The target is a cysteine methyltransferase from Thermotogae, and the sequence used may be one domain of it. The binder is a nanobody, and both chains are numbered sequentially. Nothing described here has been made or tested in a laboratory: the structures are models, and the effects on binding are predictions.

Target sequence: MGGKSSLYKRIYETVRRVPRGKVATYGQIANIVGCTPRMVGFALAALKADDVPWHRIVNSKGTISLKDSDWGVIQRQMLEDEGIEFNEKKIDLARFGWQGDEY

Starting nanobody: QVQLVESGGGVVQTGDSLMLSCTVSGHTPGANAMGWFRQTPRKQREFVAAIFVITGTTIYGNSVKGRFTVSRDNAKNMVYLRMNSLKPEDTAVYFCAVLQGIPGYSGGGGPEDYWGQGTQVTVSS

The site is mostly helical, with loops at its edges. The target's Trp54, Trp71, Leu44, Ala45, Ile74 and Met78 give it a greasy character, while Asp50, Asp70, Asp81 and Glu82 make much of it acidic. Arg20 and Lys48 add positive charge. In the starting model, all three CDR loops of the nanobody reach the target, and its framework contributes Arg45 and Lys65, which form salt bridges with the target's Asp70 and Asp81.

The first step tries N32V/L99E. Asn32 in CDR1 and Leu99 in CDR3 both rest against the target's Trp71. The pair brings a large predicted loss, so the starting nanobody remains the best design so far. The model gives no trustworthy placement for either new side chain. A plausible reason is that a charged glutamate suits the face of a tryptophan poorly, though the share of each mutation is unknown.

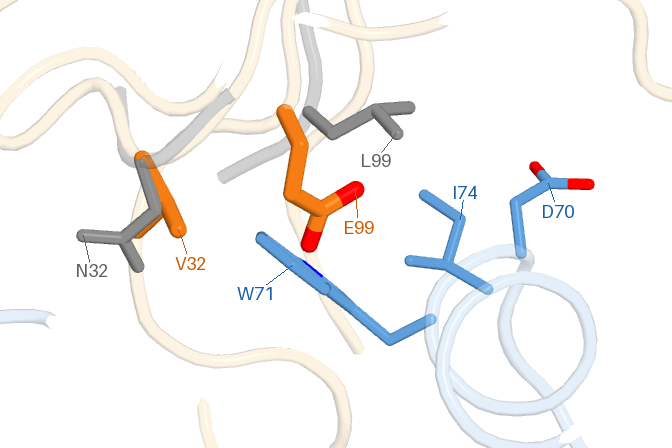
N32V/L99E laid onto the earlier design's pose, with old side chains gray, new ones orange, and the target's Asp70, Trp71 and Ile74 blue. Here and below, any dashes link polar atoms that lie close in one sampled model; only those that persist from model to model count as bonds in the text.

The next step is F52N/P103R. Phe52 in CDR2 sits among the target's Asp50, Trp54, Trp71 and Met78, and Pro103 in CDR3 touches both tryptophans. The modelled interface deteriorates badly, and the best design so far stays as it is. Again the pose is too uncertain to read new contacts from. Both changes put polar groups where apolar ones met tryptophan, which probably costs favorable contact.

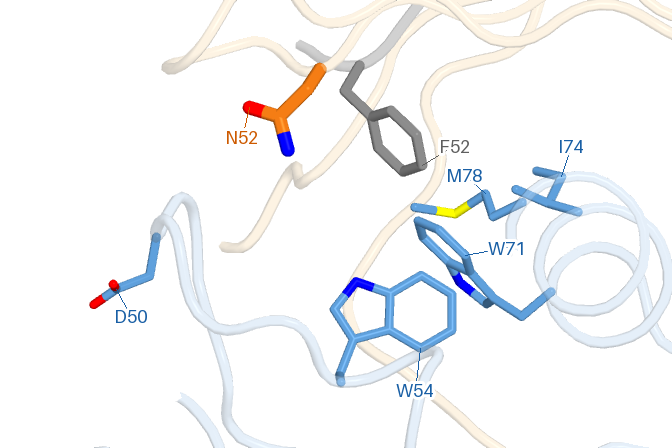
F52N beside the target's Asp50, Trp54, Trp71, Ile74 and Met78.

A33V/Y105E follows. Ala33 in CDR1 touches the target's Trp71, and Tyr105 in CDR3 lies against Gly41 and Phe42. No clear change is predicted, and the best design so far is kept. Val33 still meets Trp71, while Glu105 has only slight contact with the target's Tyr26, Pro37 and Gly41. In this design, Tyr105 probably contributes little that the model counts as essential.

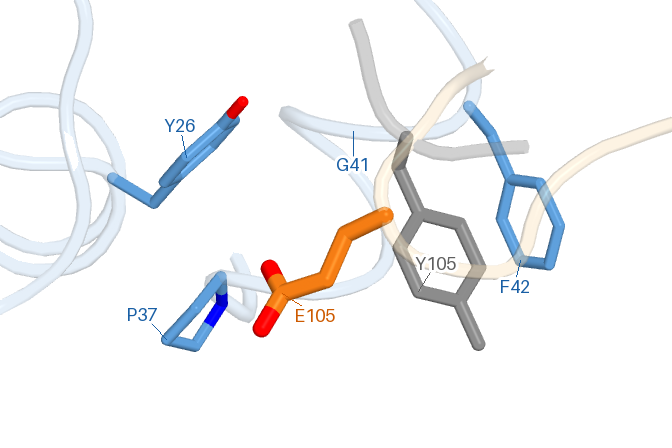
Y105E near the target's Tyr26, Pro37, Gly41 and Phe42.

In F52Y/Y105T, the same Phe52 gains a hydroxyl and the same Tyr105 shrinks to threonine. Phe52 starts from its contacts with the target's Asp50, Trp54, Trp71 and Met78, Tyr105 from Gly41 and Phe42. The result is a poorer predicted binder, and it is set aside. Neither new residue is placed reliably, so the contacts don't explain the loss or say which mutation causes it.

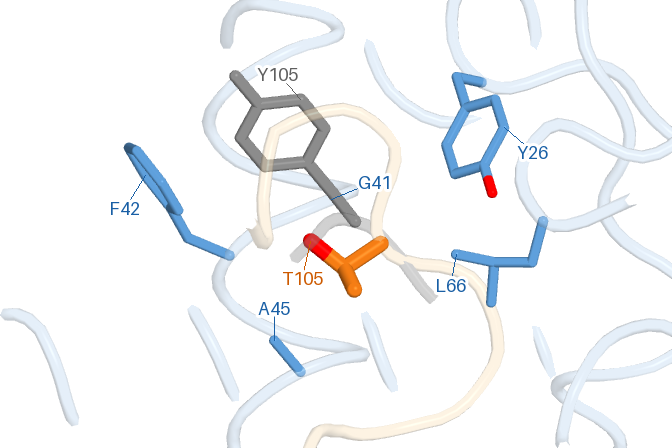
Y105T near the target's Tyr26, Gly41, Phe42, Ala45 and Leu66.

The step I59V/I102T trims two isoleucines. Ile59, at the end of CDR2, covers the target's Gln77 and Met78; Ile102 in CDR3 touches Ala45. The prediction is essentially level, so the best design so far is unchanged. Val59 keeps both contacts, and Thr102 stays against Ala45 while its side chain hydrogen-bonds to that residue's backbone. Similar contacts probably explain the similar result.

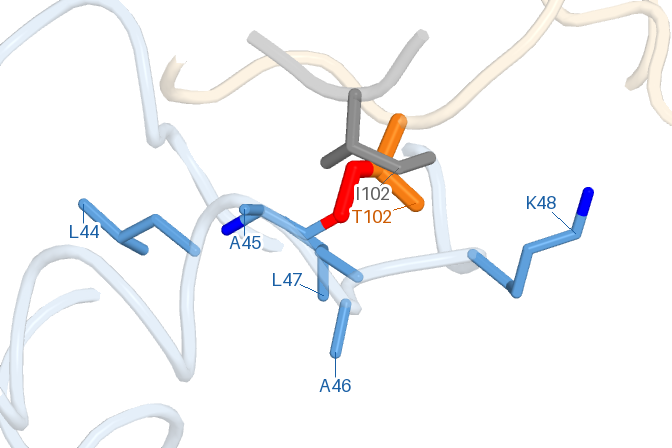
I102T beside the target's Leu44, Ala45, Ala46, Leu47 and Lys48.

I54V/I102V/Y105I changes three positions. Ile54 in CDR2 lightly touches the target's Lys48, Ala49 and Asp50, Ile102 meets Ala45, and Tyr105 meets Gly41 and Phe42. This too comes out about even and is not carried forward. Val54 keeps a light touch on Asp50, Val102 shifts to Leu47 and Trp54, and Ile105 reaches Tyr26, Arg38 and Gly41. One set of modest apolar contacts seems to replace another.

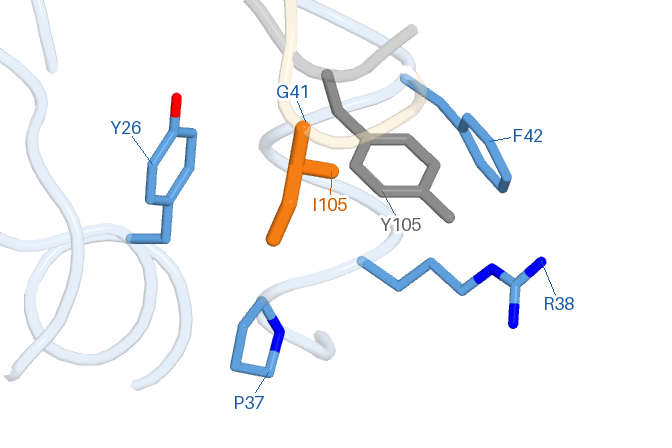
Y105I near the target's Tyr26, Pro37, Arg38, Gly41 and Phe42.

T55S/T57R works within CDR2. Thr55 holds the target's Asp50 through hydrogen bonds from both its backbone and its side chain, whereas Thr57 has no steady contact. Here there is a plain predicted gain, and the double mutant becomes the best design so far. Ser55 keeps a hydrogen bond to Asp50, but Arg57 lies near the target's Arg20, a like charge. These contacts don't account for the improvement.

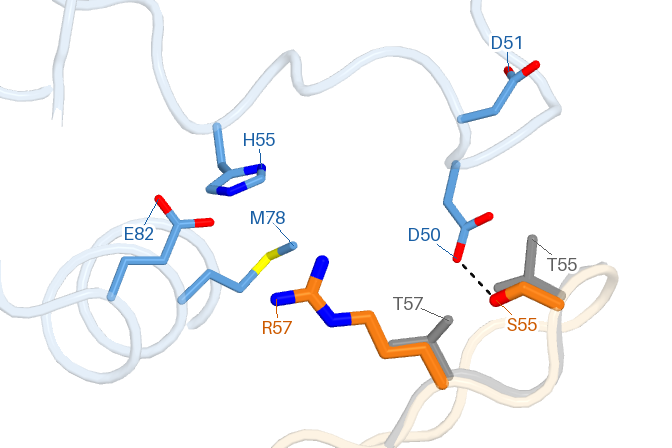
T55S/T57R near the target's Asp50, Asp51, His55, Met78 and Glu82.

G101L/P103S remodels the CDR3 tip. Gly101 offers only a backbone hydrogen bond to the target's Trp71, and Pro103 now touches Leu66 and Trp71. The modelled interface improves greatly, and both mutations are carried forward. Leu101 settles against Trp54 and Trp71, Ser103 keeps only slight contact with Trp71, and Tyr105 gains contact with Ala45. An apolar side chain where glycine had none likely helps, but the two mutations are never separated.

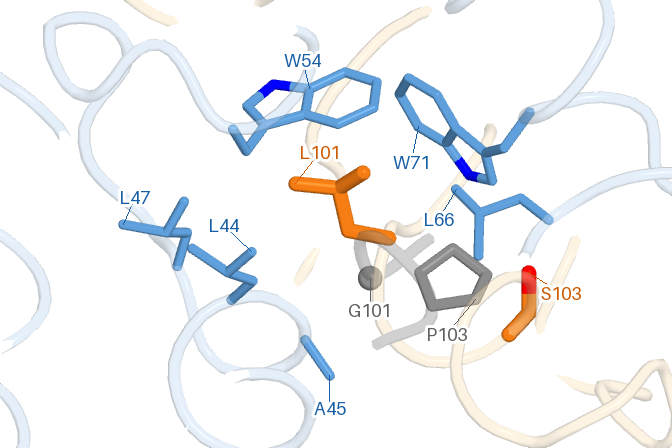
G101L/P103S among the target's Leu44, Ala45, Leu47, Trp54, Leu66 and Trp71.

With F52Y/S55R, the step returns to CDR2. Phe52 still sits among the target's Asp50, Trp54, Trp71 and Met78, and Ser55 hydrogen-bonds to Asp50 through backbone and side chain. The pair is expected to hurt, and the best design so far stands. Tyr52 hydrogen-bonds to Trp54 but leaves Met78, while Arg55 forms salt bridges with Asp50 and Asp51. Ile54 loses its backbone hydrogen bond to Asp50. The added charge pairing apparently doesn't repay what is lost.

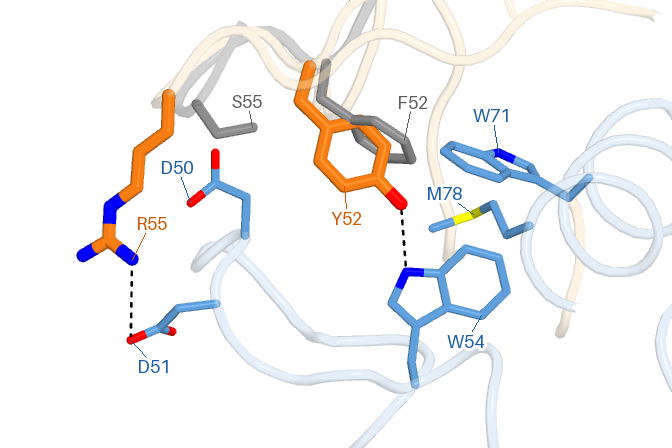
F52Y/S55R beside the target's Asp50, Asp51, Trp54, Trp71 and Met78.

N32D/Y105A comes next. The side chain of Asn32 now hydrogen-bonds to the backbone of the target's Leu47, besides touching Trp71; Tyr105 nestles among Tyr26, Leu44, Ala45 and Leu66. A large predicted loss follows, and the design is dropped. Asp32 keeps Trp71 but not the hydrogen bond, and Ala105 is left with a backbone hydrogen bond to Tyr26. Alanine is probably too small to fill tyrosine's place, though Asp32 may share the blame.

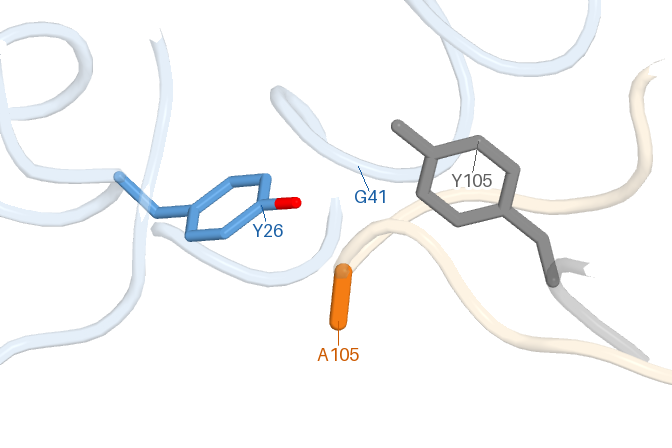
Y105A near the target's Tyr26 and Gly41, with the old binder laid onto the new pose.

I54L/I59A/Y105F alters three apolar contacts. Ile54 touches the target's Asp50 and hydrogen-bonds to it through its backbone, Ile59 covers Gln77 and Met78, and Tyr105 sits among Tyr26, Leu44, Ala45 and Leu66. This is a poorer predicted binder, so nothing is carried forward. Leu54 and Phe105 keep their predecessors' contacts, but Ala59 has only a light touch on Met78. The smaller residue at 59 is therefore the likeliest cause, not a proven one.

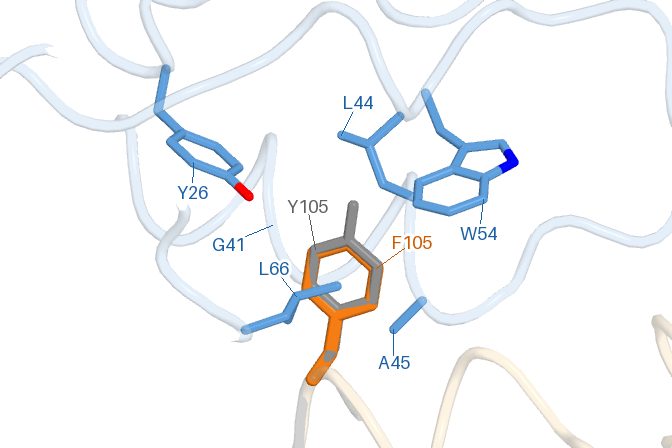
Y105F among the target's Tyr26, Gly41, Leu44, Ala45, Trp54 and Leu66.

G30D/I59V/D113N spans CDR1, CDR2 and CDR3. Gly30 has slight contact with the target's Lys48, Ile59 covers Gln77 and Met78, and Asp113 lies near Asp70, another negative charge. The combination is a better predicted binder and becomes the best design so far. Asp30 forms a salt bridge with Lys48, Val59 keeps both contacts, and Asn113 removes the like charge. Better matched charges are the natural explanation, but the mutations aren't tested apart.

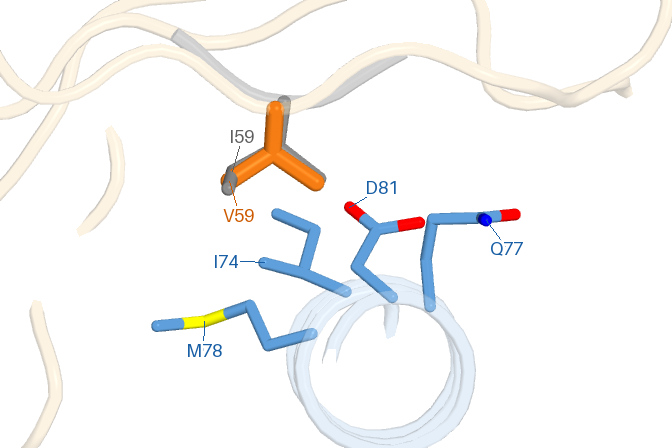
I59V beside the target's Ile74, Gln77, Met78 and Asp81.

F52L/S55T again addresses CDR2. Phe52 contacts the target's Asp50, Trp54, Trp71 and Met78, and Ser55 holds Asp50 with backbone and side-chain hydrogen bonds. The predicted loss is large, leaving the best design so far in place. Leu52 keeps only Met78, and Thr55 merely grazes Asp50. Leucine lacks the aromatic ring that met the tryptophans, which may explain part of the loss; the weakened hold on Asp50 may explain more.

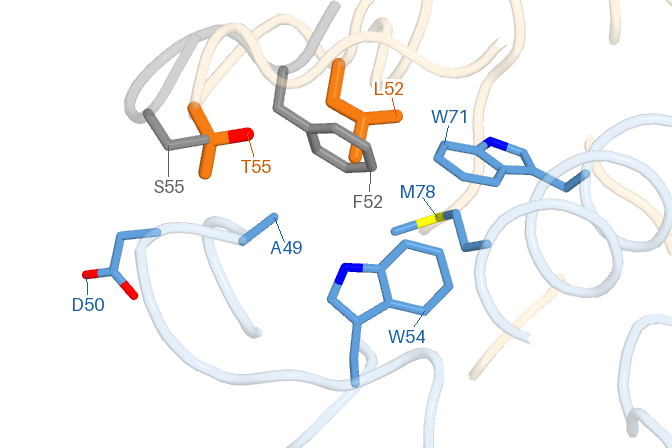
F52L/S55T near the target's Ala49, Asp50, Trp54, Trp71 and Met78.

In Q100L/Y105F, both positions are in CDR3. Gln100 hydrogen-bonds to the target's Trp71 through its backbone, and Tyr105 occupies the pocket of Tyr26, Leu44, Ala45 and Leu66. Binding is predicted to be about the same, and the best design so far is retained. Leu100 keeps the backbone bond and Phe105 all four contacts, although Arg57 leaves Met78. Neither the glutamine side chain nor the tyrosine hydroxyl seems essential.

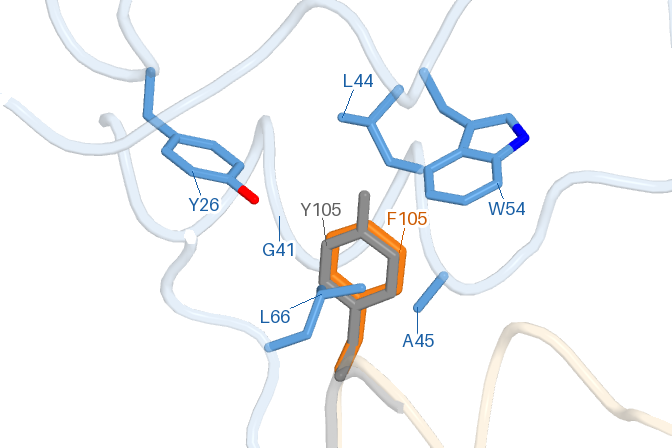
Y105F among the target's Tyr26, Gly41, Leu44, Ala45, Trp54 and Leu66.

N32D/R57P/L101F touches all three loops. Asn32 bonds to the backbone of the target's Leu47 and meets Trp71; Arg57 touches Met78 and forms a salt bridge with Glu82; Leu101 rests on Leu47, Trp54 and Trp71. The modelled interface worsens severely, and the trio is rejected. Asp32 keeps only Trp71, Pro57 has no steady contact, and Phe101 has slight contact with Trp71. Losing both a charge pair and apolar contact probably matters, in unknown proportions.

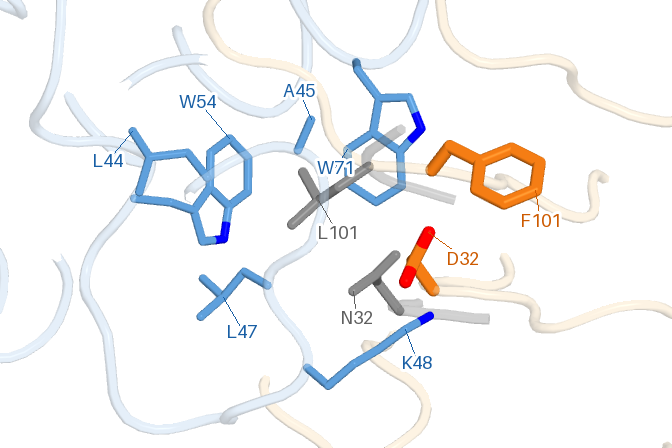
N32D/L101F near the target's Leu44, Ala45, Leu47, Lys48, Trp54 and Trp71.

I54R/R57A/Y105I is the next combination. Ile54 touches the target's Asp50 and bonds to it through its backbone, Arg57 pairs with Glu82 and touches Met78, and Tyr105 fills its pocket of Tyr26, Leu44, Ala45 and Leu66. The step brings a plain predicted loss and is not kept. Arg54 retains both contacts, Ala57 has none that are steady, and Ile105 keeps only Leu44 and Leu66. The lost salt bridge and smaller apolar contact both fit the result.

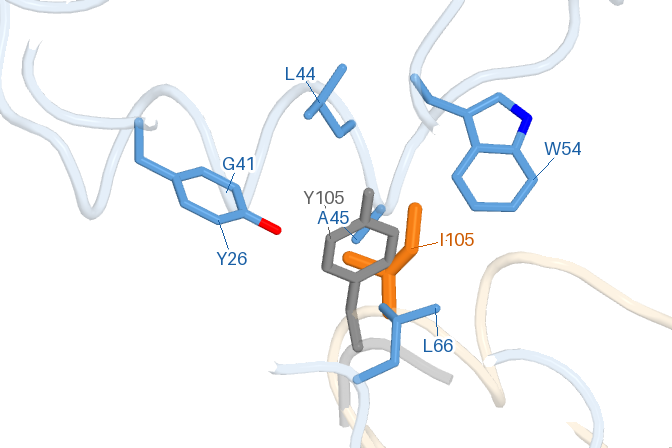
Y105I among the target's Tyr26, Gly41, Leu44, Ala45, Trp54 and Leu66.

D30S/V53Y pairs CDR1 with CDR2. Asp30 forms the salt bridge with the target's Lys48, and Val53 only skims Asp50. A heavy predicted loss results, and the best design so far is kept. Ser30 has slight contact with Lys48 and Tyr53 does no more than Val53 did, while Tyr105 moves from Leu44, Ala45 and Leu66 to Pro37 and Arg38. Losing the charge pair may contribute, but the contacts don't show which mutation shifts Tyr105.

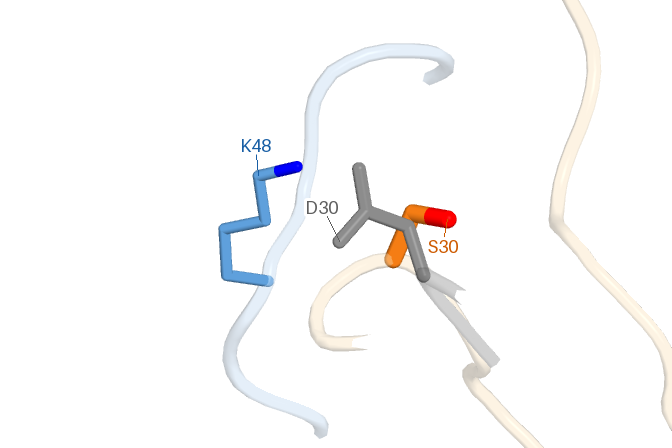
D30S beside the target's Lys48.

The overall best is therefore the design that gained G30D/I59V/D113N, on top of T55S/T57R and G101L/P103S. It is a far better predicted binder than the starting nanobody, and its modelled interface is confident.

Final nanobody: QVQLVESGGGVVQTGDSLMLSCTVSGHTPDANAMGWFRQTPRKQREFVAAIFVISGRTVYGNSVKGRFTVSRDNAKNMVYLRMNSLKPEDTAVYFCAVLQLISGYSGGGGPENYWGQGTQVTVSS

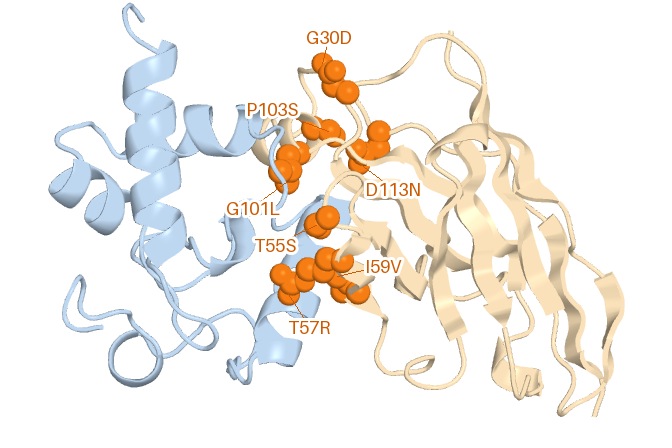
The whole final complex, with the target pale blue, the binder pale orange, and the side chains that differ from the start as orange spheres.

Across these predictions, the target favors an apolar center with matched charges around it. Near the target's Trp54 and Trp71, phenylalanine at 52 and leucine at 101 look best: asparagine, tyrosine and leucine at 52, and phenylalanine at 101, all appear in losing combinations. Leucine at 99 and asparagine at 32 also merit keeping, though their replacements were never tested alone. Position 59 accepts isoleucine or valine, while alanine appears only in a loss. At 105, the starting design tolerates glutamate or isoleucine, but once Leu101 is present the predictions favor a large aromatic, tyrosine or phenylalanine.

Around the rim, serine at 55 suits the target's Asp50, arginine at 57 can pair with Glu82, and aspartate at 30 can pair with Lys48. The framework's Arg45 and Lys65 face Asp70 and Asp81, but they were never varied, so their value is inferred from contacts alone. The things to avoid are polar or charged groups against the tryptophans, undersized side chains in apolar pockets, and negative charge beside Asp70. Since every step combines mutations, these remain preferences to test one at a time, not settled rules.